# Designing a nanobody against a Desulfobulbaceae minor tail protein

A phenylalanine on a β-strand is the most distinctive residue of this site on a minor tail protein from Desulfobulbaceae. It shares the surface with tryptophans and a number of charged side chains. The binder was a 115-residue nanobody, numbered here sequentially rather than by an antibody scheme.

Target sequence: MLQLTIDHSLLDHLAKMAGAADFQAEAARTSTLRKMRRRIETYIKRRAAKSLRIPQKALEGRFFSTSLEPGADTLRVWIGTWDISPYSIGSPAVYGIPGKSGGVRVGRRLYPGAFLAKIYTTEEKVWIRLHSKHYSPELYPTRHRPGDRGWTEHRGRFPVVRAAVPVDSVIRDVISQDGEILAREFEKVFMQELNYQVNVKGGKA

Starting nanobody: QVQLVESGGALVQPGGSLRLSCAASGFTLSNSFLRWYRQAPGKEREWVAGMNSPNGSTSYEDSVKGRFTISRDDARNTVYLQMNSLKPEDTAVYYCNVEGYDDYWGQGTQVTVSS

The two are predicted to dock like this:
Amino acid sequence: MLQLTIDHSLLDHLAKMAGAADFQAEAARTSTLRKMRRRIETYIKRRAAKSLRIPQKALEGRFFSTSLEPGADTLRVWIGTWDISPYSIGSPAVYGIPGKSGGVRVGRRLYPGAFLAKIYTTEEKVWIRLHSKHYSPELYPTRHRPGDRGWTEHRGRFPVVRAAVPVDSVIRDVISQDGEILAREFEKVFMQELNYQVNVKGGKA
Amino acid sequence: QVQLVESGGALVQPGGSLRLSCAASGFTLSNSFLRWYRQAPGKEREWVAGMNSPNGSTSYEDSVKGRFTISRDDARNTVYLQMNSLKPEDTAVYYCNVEGYDDYWGQGTQVTVSS
Repeated sequence: MLQLTIDHSLLDHLAKMAGAADFQAEAARTSTLRKMRRRIETYIKRRAAKSLRIPQKALEGRFFSTSLEPGADTLRVWIGTWDISPYSIGSPAVYGIPGKSGGVRVGRRLYPGAFLAKIYTTEEKVWIRLHSKHYSPELYPTRHRPGDRGWTEHRGRFPVVRAAVPVDSVIRDVISQDGEILAREFEKVFMQELNYQVNVKGGKA
Repeated sequence: QVQLVESGGALVQPGGSLRLSCAASGFTLSNSFLRWYRQAPGKEREWVAGMNSPNGSTSYEDSVKGRFTISRDDARNTVYLQMNSLKPEDTAVYYCNVEGYDDYWGQGTQVTVSS
């Protein structure tokens, strides 16, 4: 789980330089945090989905944030980093000649040497043999999860690994590489909100 | 064994309320990301609501915000979805899911909203 925290200390300085009263600065800060909550989620989804070659929809349901009550001065965003099932990206389809040049395609992603089967699950999944020349830990992260019944019984004789889309490193890279972009966007939105409070609403409480 | 069992689906009239349950066994819900999904006939399974159980944060799909509430009962190891002001477009089979168990989709529970 990743956490992103917005530092508000710069905002106090900017409000002072703009000549804002305390209640104007507070209102601008709260409005800015509410707008940025959605912009951060949209930005990270877009960048990560592009890098992973998946639809943004596949990244739904993993963003959580603090409640932004009136007077809030901090935004925290928690991002779930669990792997995505290939079935969340699209409908898997077999291509080529099984056992020779074939594999599985899921949307824009290819899984050479993979096959579809119901192995220790109630639903069809995308699998590869552990010793396939097409195996890679990037496409087939090896995990021991509680309740993974299929792993133990067939490990020694017919080892297979399920395809998954790891998102943790990509999301960490987006945050580390694009942190300045998000910070500048935050400052821009704050200055717009501050101008609204000071010059449009007329400075009333 | 890890197991998630959905229940509480019913036929209700528009504007009605319903509470879905998801009983967990083989693990403890309090350290997990909990999710509700739904699937209408001929459509893809879509995310509806989620809870970051360690800190209690919740998240909702836009069309259900203010109408649906996700909650947890640690004593019963059960997650709930309270559904109020139900609409015909909420008609679907509802599934619960937990981080790390994406390959475990049960039969779900049918919710039908119709006059």

All structures and changes in binding were computed, and none was checked by experiment. The starting design had no dependable predicted placement on the target, and it served as the first reference.

## 1. N52P and Y101D

The predicted affinity of the N52P/Y101D mutant trailed that of the starting design. Proline restricted the backbone of CDR2, while aspartate replaced an aromatic ring in CDR3 with a negative charge. Neither design settled convincingly on the target, so there were no contacts to explain the difference.

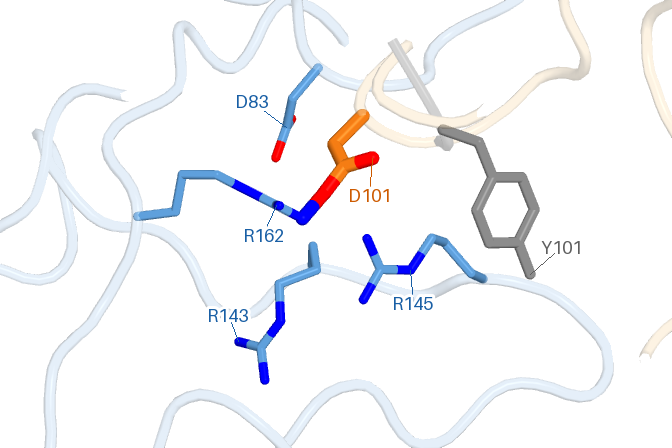
Y101D near target D83, R143, R145 and R162, with the old binder laid onto the new pose; the old side chain is gray, the new one orange and the target's residues blue. Dashes in these pictures mark polar contacts in a single prediction; some don't hold up in repeat predictions, and the text doesn't count them.

## 2. F33W and Y101K

Pairing F33W with Y101K probably made a worse binder. The first mutation enlarged an aromatic side chain in CDR1, and the second put a flexible positive charge in CDR3. Placement stayed uncertain, and neither mutation was kept.

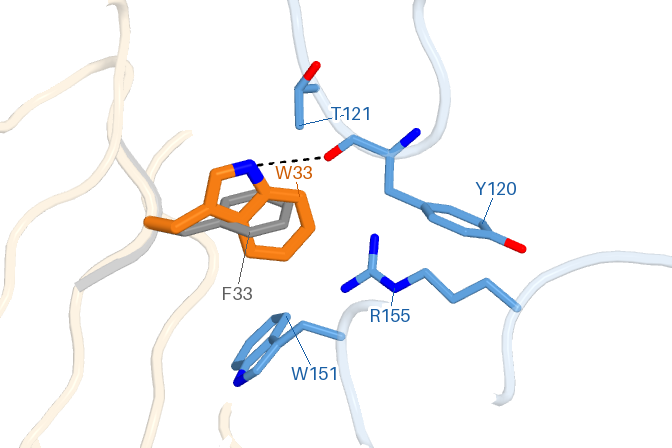
F33W with target Y120, T121, W151 and R155, the old binder laid onto the new pose.

## 3. S57V and D103M

Against the target, the S57V/D103M mutant was predicted to perform worse than the starting design. Both mutations traded a polar side chain for a hydrophobic one, in CDR2 and CDR3 respectively. Extra nonpolar surface helps only when it meets something complementary, and the model found no reliable interface for it.

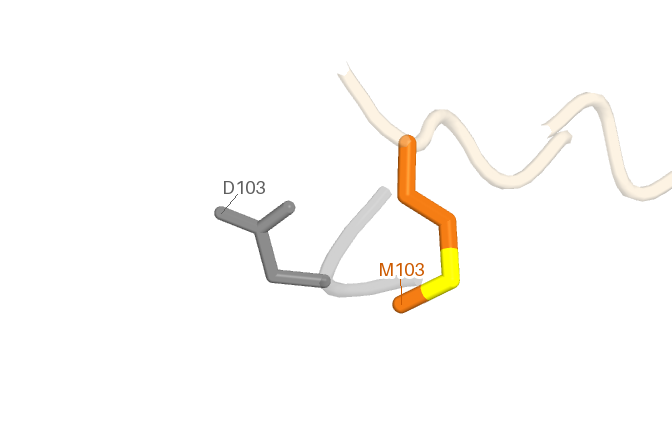
D103M with the old binder laid onto the new pose and no target residue close enough to be drawn.

## 4. S57K and D103S

For the S57K/D103S mutant, binding probably deteriorated. The same two positions stayed polar this time, and the nanobody became more positive by gaining a lysine and losing an aspartate. With no trustworthy complex to inspect, the cause was unclear. The starting design remained the best design so far.

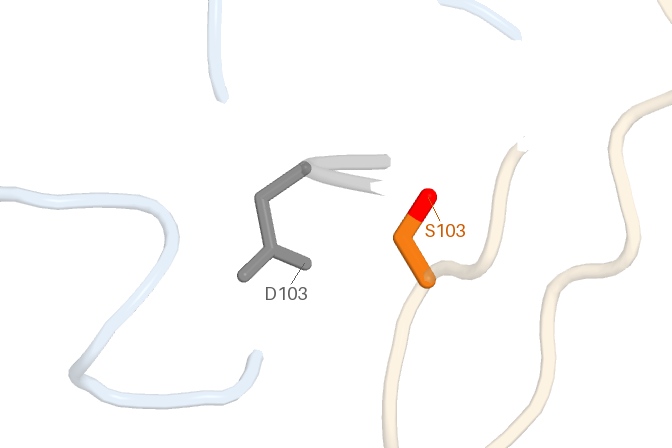
D103S, shown with the old binder laid onto the new pose, with no target residue near enough to draw.

## 5. N52F and N55M

Changing the binder by N52F and N55M brought a large predicted enhancement of binding. Where the two CDR2 asparagines had offered no definable contacts, there was now a well-defined interface. Binder F52 lay against target M1, F64 and W78, and binder M55 also rested on W78.

The chemistry made sense. Asparagine amides are costly to bury without hydrogen-bond partners, whereas a phenyl ring and a pliable thioether can shield aromatic surfaces from water. The two mutations arrived together, so their shares could not be separated here. Both were carried forward in the new best design so far.

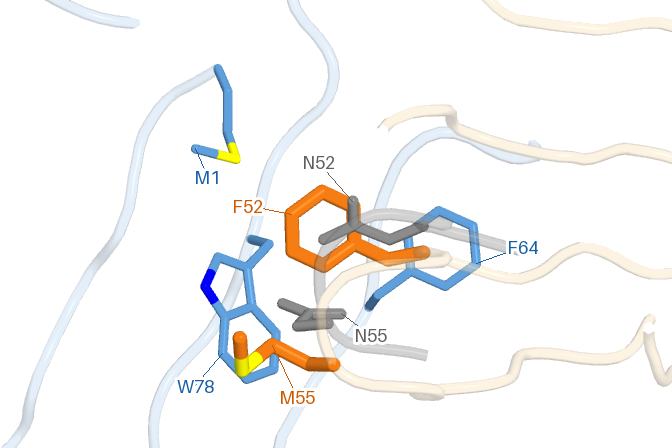
N52F and N55M with target M1, F64 and W78.

## 6. M55L and D102R

With M55L and D102R, predicted affinity fell far short of the best design so far. Binder M55 had covered target W78, while D102 in CDR3 had no consistent partner, and the mutant could no longer be placed with confidence. Branched leucine may have fitted the indole less well than methionine, but the charge reversal could also have been responsible. Both mutations were dropped.

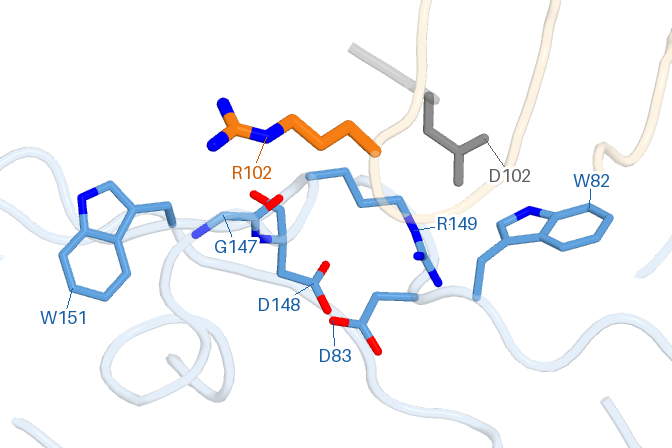
D102R with target W82, D83, G147, D148, R149 and W151, the mutant laid onto the earlier design's pose.

## 7. M55W and E99Y

The M55W/E99Y mutant was probably a worse binder than the best design so far. Beforehand, binder M55 had met target W78, and E99 in CDR3 had just grazed target W82. Putting aromatic rings opposite those tryptophans left the binding mode uncertain. The larger, stiffer side chains may have been hard to accommodate, and neither was kept.

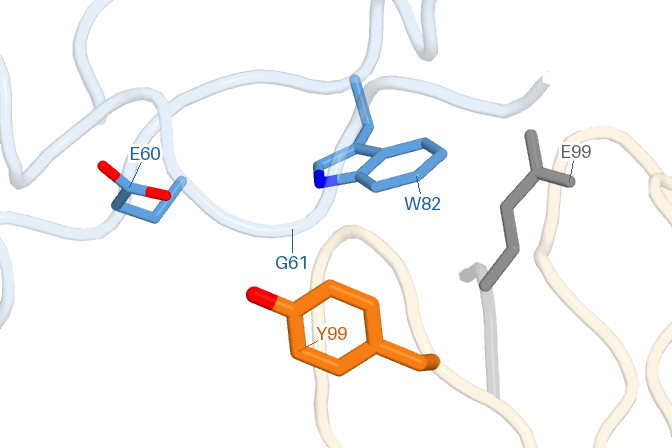
E99Y with target E60, G61 and W82.

## 8. M51W and F52Y

The M51W/F52Y mutant was expected to perform far worse against the target than the best design so far. Binder M51 had only brushed target F64, whereas F52 had engaged M1, F64 and W78. No dependable pose survived the change. Tryptophan may have distorted the base of CDR2, or the tyrosine hydroxyl may have been unwelcome in nonpolar surroundings. The N52F/N55M design stayed in place.

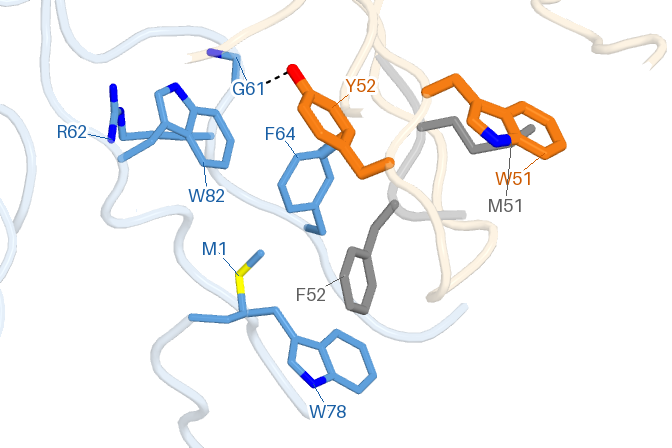
F52Y and M51W with target M1, G61, R62, F64, W78 and W82.

## 9. S57A and Y101R

With S57A and Y101R, binding probably improved. Binder S57 had hydrogen-bonded to the backbone of target S65 and leaned on W78. Alanine gave up that bond and nestled against F64, S65 and W78. In CDR3, Y101 had lacked a stable contact, and R101 only skimmed target R149.

The nanobody also shifted. Its T58 formed a main-chain hydrogen bond with the backbone of target S65, its S59 bonded to the backbone of F63, and framework R45 made a salt bridge with target E123. In exchange, binder F33 and F52 lost touch with target M1, and D103 lost its salt bridge to target R162. A plausible reading is that the small methyl group let CDR2 settle along the target strand, though S57A was not tested alone. This mutant became the best design so far.

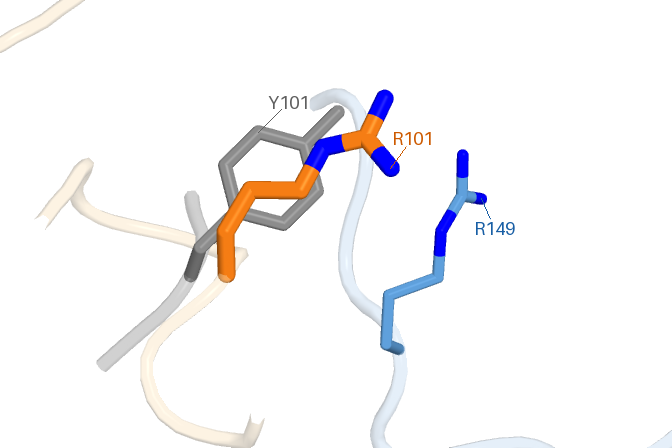
Y101R with target R149.

## 10. F33E and R35K

Introducing F33E and R35K led to a severe predicted impairment of binding. In CDR1, F33 had lain across target F64, G80 and W82, and R35 had rested on W82. The mutant had no reliable placement. A carboxylate would be poorly solvated against those rings, and lysine lacks the flat guanidinium that lets arginine lie on an indole. Either could have mattered, and both were discarded.

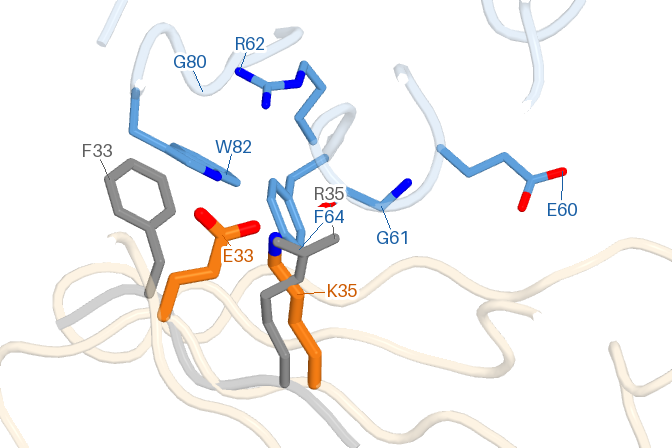
F33E and R35K with target E60, G61, R62, F64, G80 and W82.

## 11. R35K and M55L

The computed affinity of the R35K/M55L mutant lagged far behind that of the best design so far. Both mutations looked conservative, but each altered a side chain that touched a target tryptophan, R35 on W82 and M55 on W78, and the pose became uncertain. Each had now appeared in two unfavorable pairs. That suggested shape mattered beyond charge or hydrophobicity, without establishing which mutation did the damage.

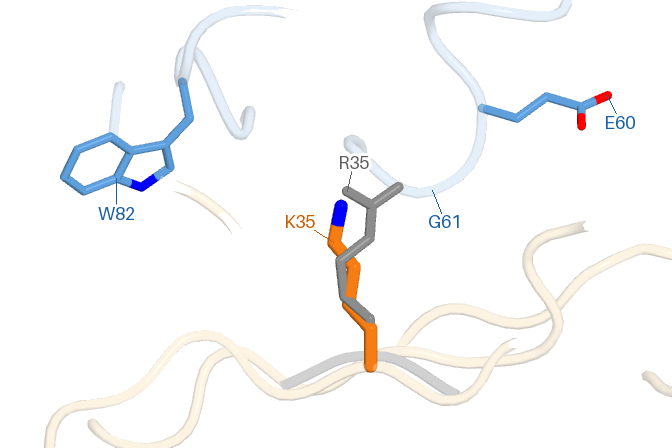
R35K with target E60, G61 and W82.

## 12. F33V and R101N

F33V together with R101N probably gave a better binder. Valine kept the contacts that binder F33 had made with target F64 and W82, giving up the one with G80. N101 had no regular partner, so the glancing approach of R101 to target R149 disappeared. The salt bridge to target R162 passed from binder D102 to D103.

Position 33 evidently did not need a ring, and a compact hydrophobic group may have fitted more easily. Removing a positive charge near a target arginine could equally have helped. Both mutations were carried forward in the new best design so far.

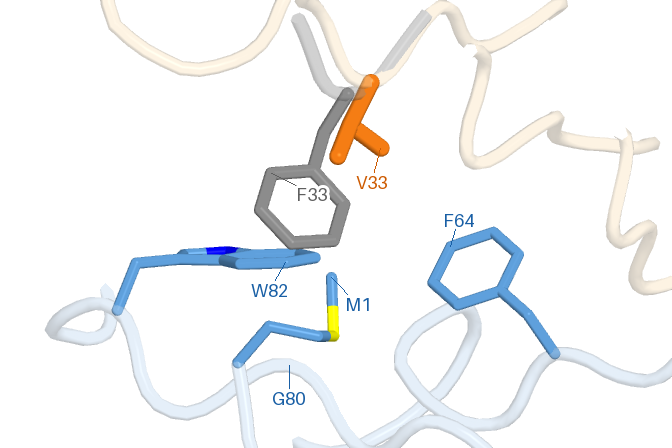
F33V with target M1, F64, G80 and W82.

## 13. T58W and S59V

The T58W/S59V mutant was modelled as performing far worse than the best design so far. Binder T58 had paired backbone to backbone with target S65, while S59 had bonded to the backbone of F63 and pressed against F64. The mutant lost any clear binding mode. Valine has no hydroxyl to offer, and tryptophan, although it retains the main-chain groups, may have crowded the approach to the strand. Neither was retained.

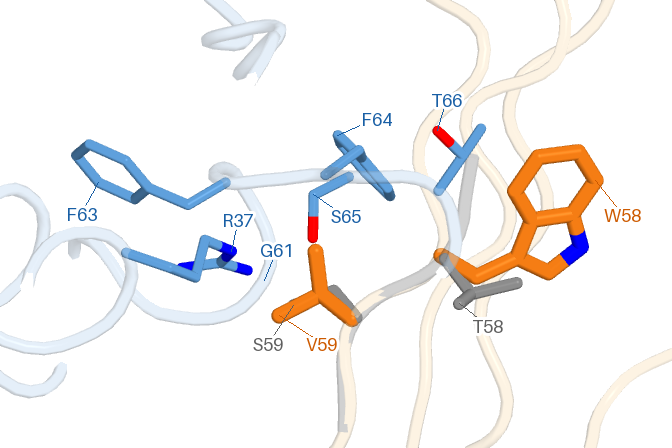
S59V and T58W with target R37, G61, F63, F64, S65 and T66, the mutant laid onto the earlier design's pose.

## 14. G50L and S59G

For the G50L/S59G mutant, binding probably deteriorated sharply. Binder G50 had sat just within reach of target F64, next to the contacts that S59 made with F63 and F64. Afterwards the nanobody could not be positioned reliably. Leucine may have needed space already occupied by F64, while glycine removed the serine side chain and loosened the backbone. The best design so far was unchanged.

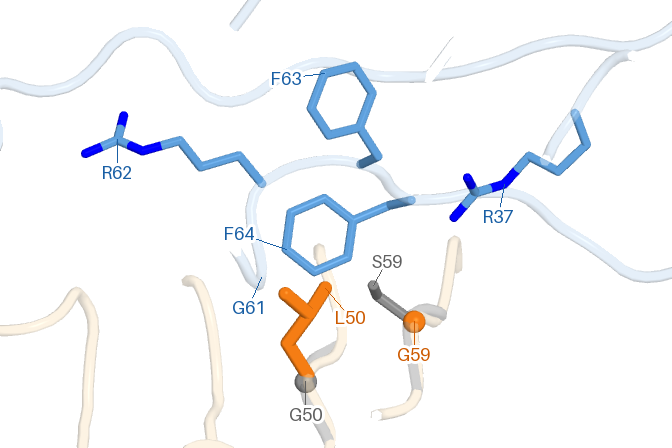
S59G and G50L with target R37, G61, R62, F63 and F64, the mutant laid onto the earlier design's pose.

## 15. F52N and E99F

F52N and E99F together produced a large predicted loss of binding. Binder F52 had spanned target M1, F64 and W78, but the restored asparagine reached only F64. Binder E99 had both hydrogen-bonded to and lain against target W82, whereas phenylalanine merely brushed W82 and R145. The mutant thus gave up hydrophobic coverage and a polar anchor at once, and either could account for the result. It was not kept.

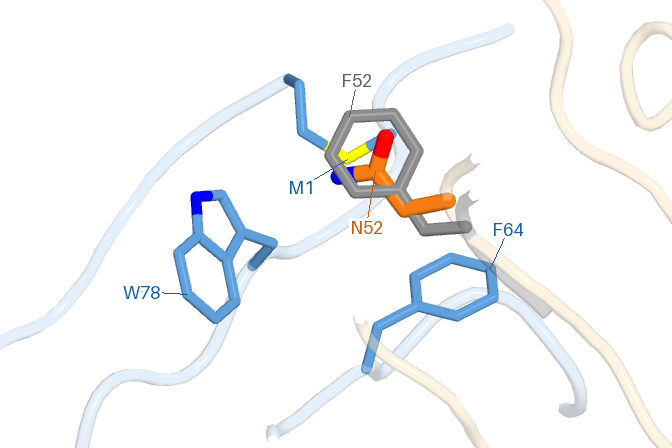
F52N with target M1, F64 and W78.

## What the predictions favor

The best design overall was mutant 12, which differed from the start by F33V, N52F, N55M, S57A and Y101N. It had a confidently modelled interface and was predicted to bind far better than the starting nanobody.

Final nanobody: QVQLVESGGALVQPGGSLRLSCAASGFTLSNSVLRWYRQAPGKEREWVAGMFSPMGATSYEDSVKGRFTISRDDARNTVYLQMNSLKPEDTAVYYCNVEGNDDYWGQGTQVTVSS

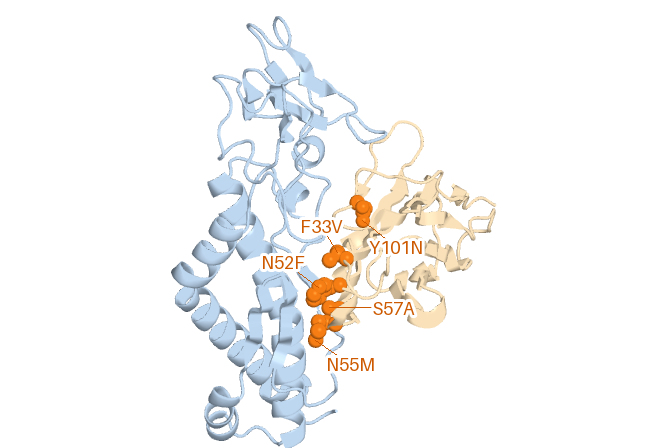
The whole final complex, with the target in pale blue, the binder in pale orange and the side chains that differ from the start as orange spheres.

The predictions favor nonpolar cover for target F64, W78 and M1, supplied by phenylalanine at binder position 52, flexible methionine at 55 and small alanine at 57. Compact valine at 33 reaches target F64 and W82, and glutamate at 99 gives W82 a hydrogen-bond partner. Binder T58 and S59 hold the backbone of the target strand at S65 and F63, while framework W47 covers target E60 and G61.

Around this core, the models favor complementary charges: binder R45 with target E123, D62 with R38, and D103 with K125 and R162, with D103 also resting on T121. Binder K65 remained close to target R38, a like-charge pairing that was never varied.

The changes to avoid, all judged from paired mutations, are added bulk at binder positions 50, 51 and 58, polar or charged groups at 33 and 52, aromatic rings at 99, and loss of the serine at 59. Even the mild-looking R35K and M55L appeared only in mutants with much weaker predicted binding.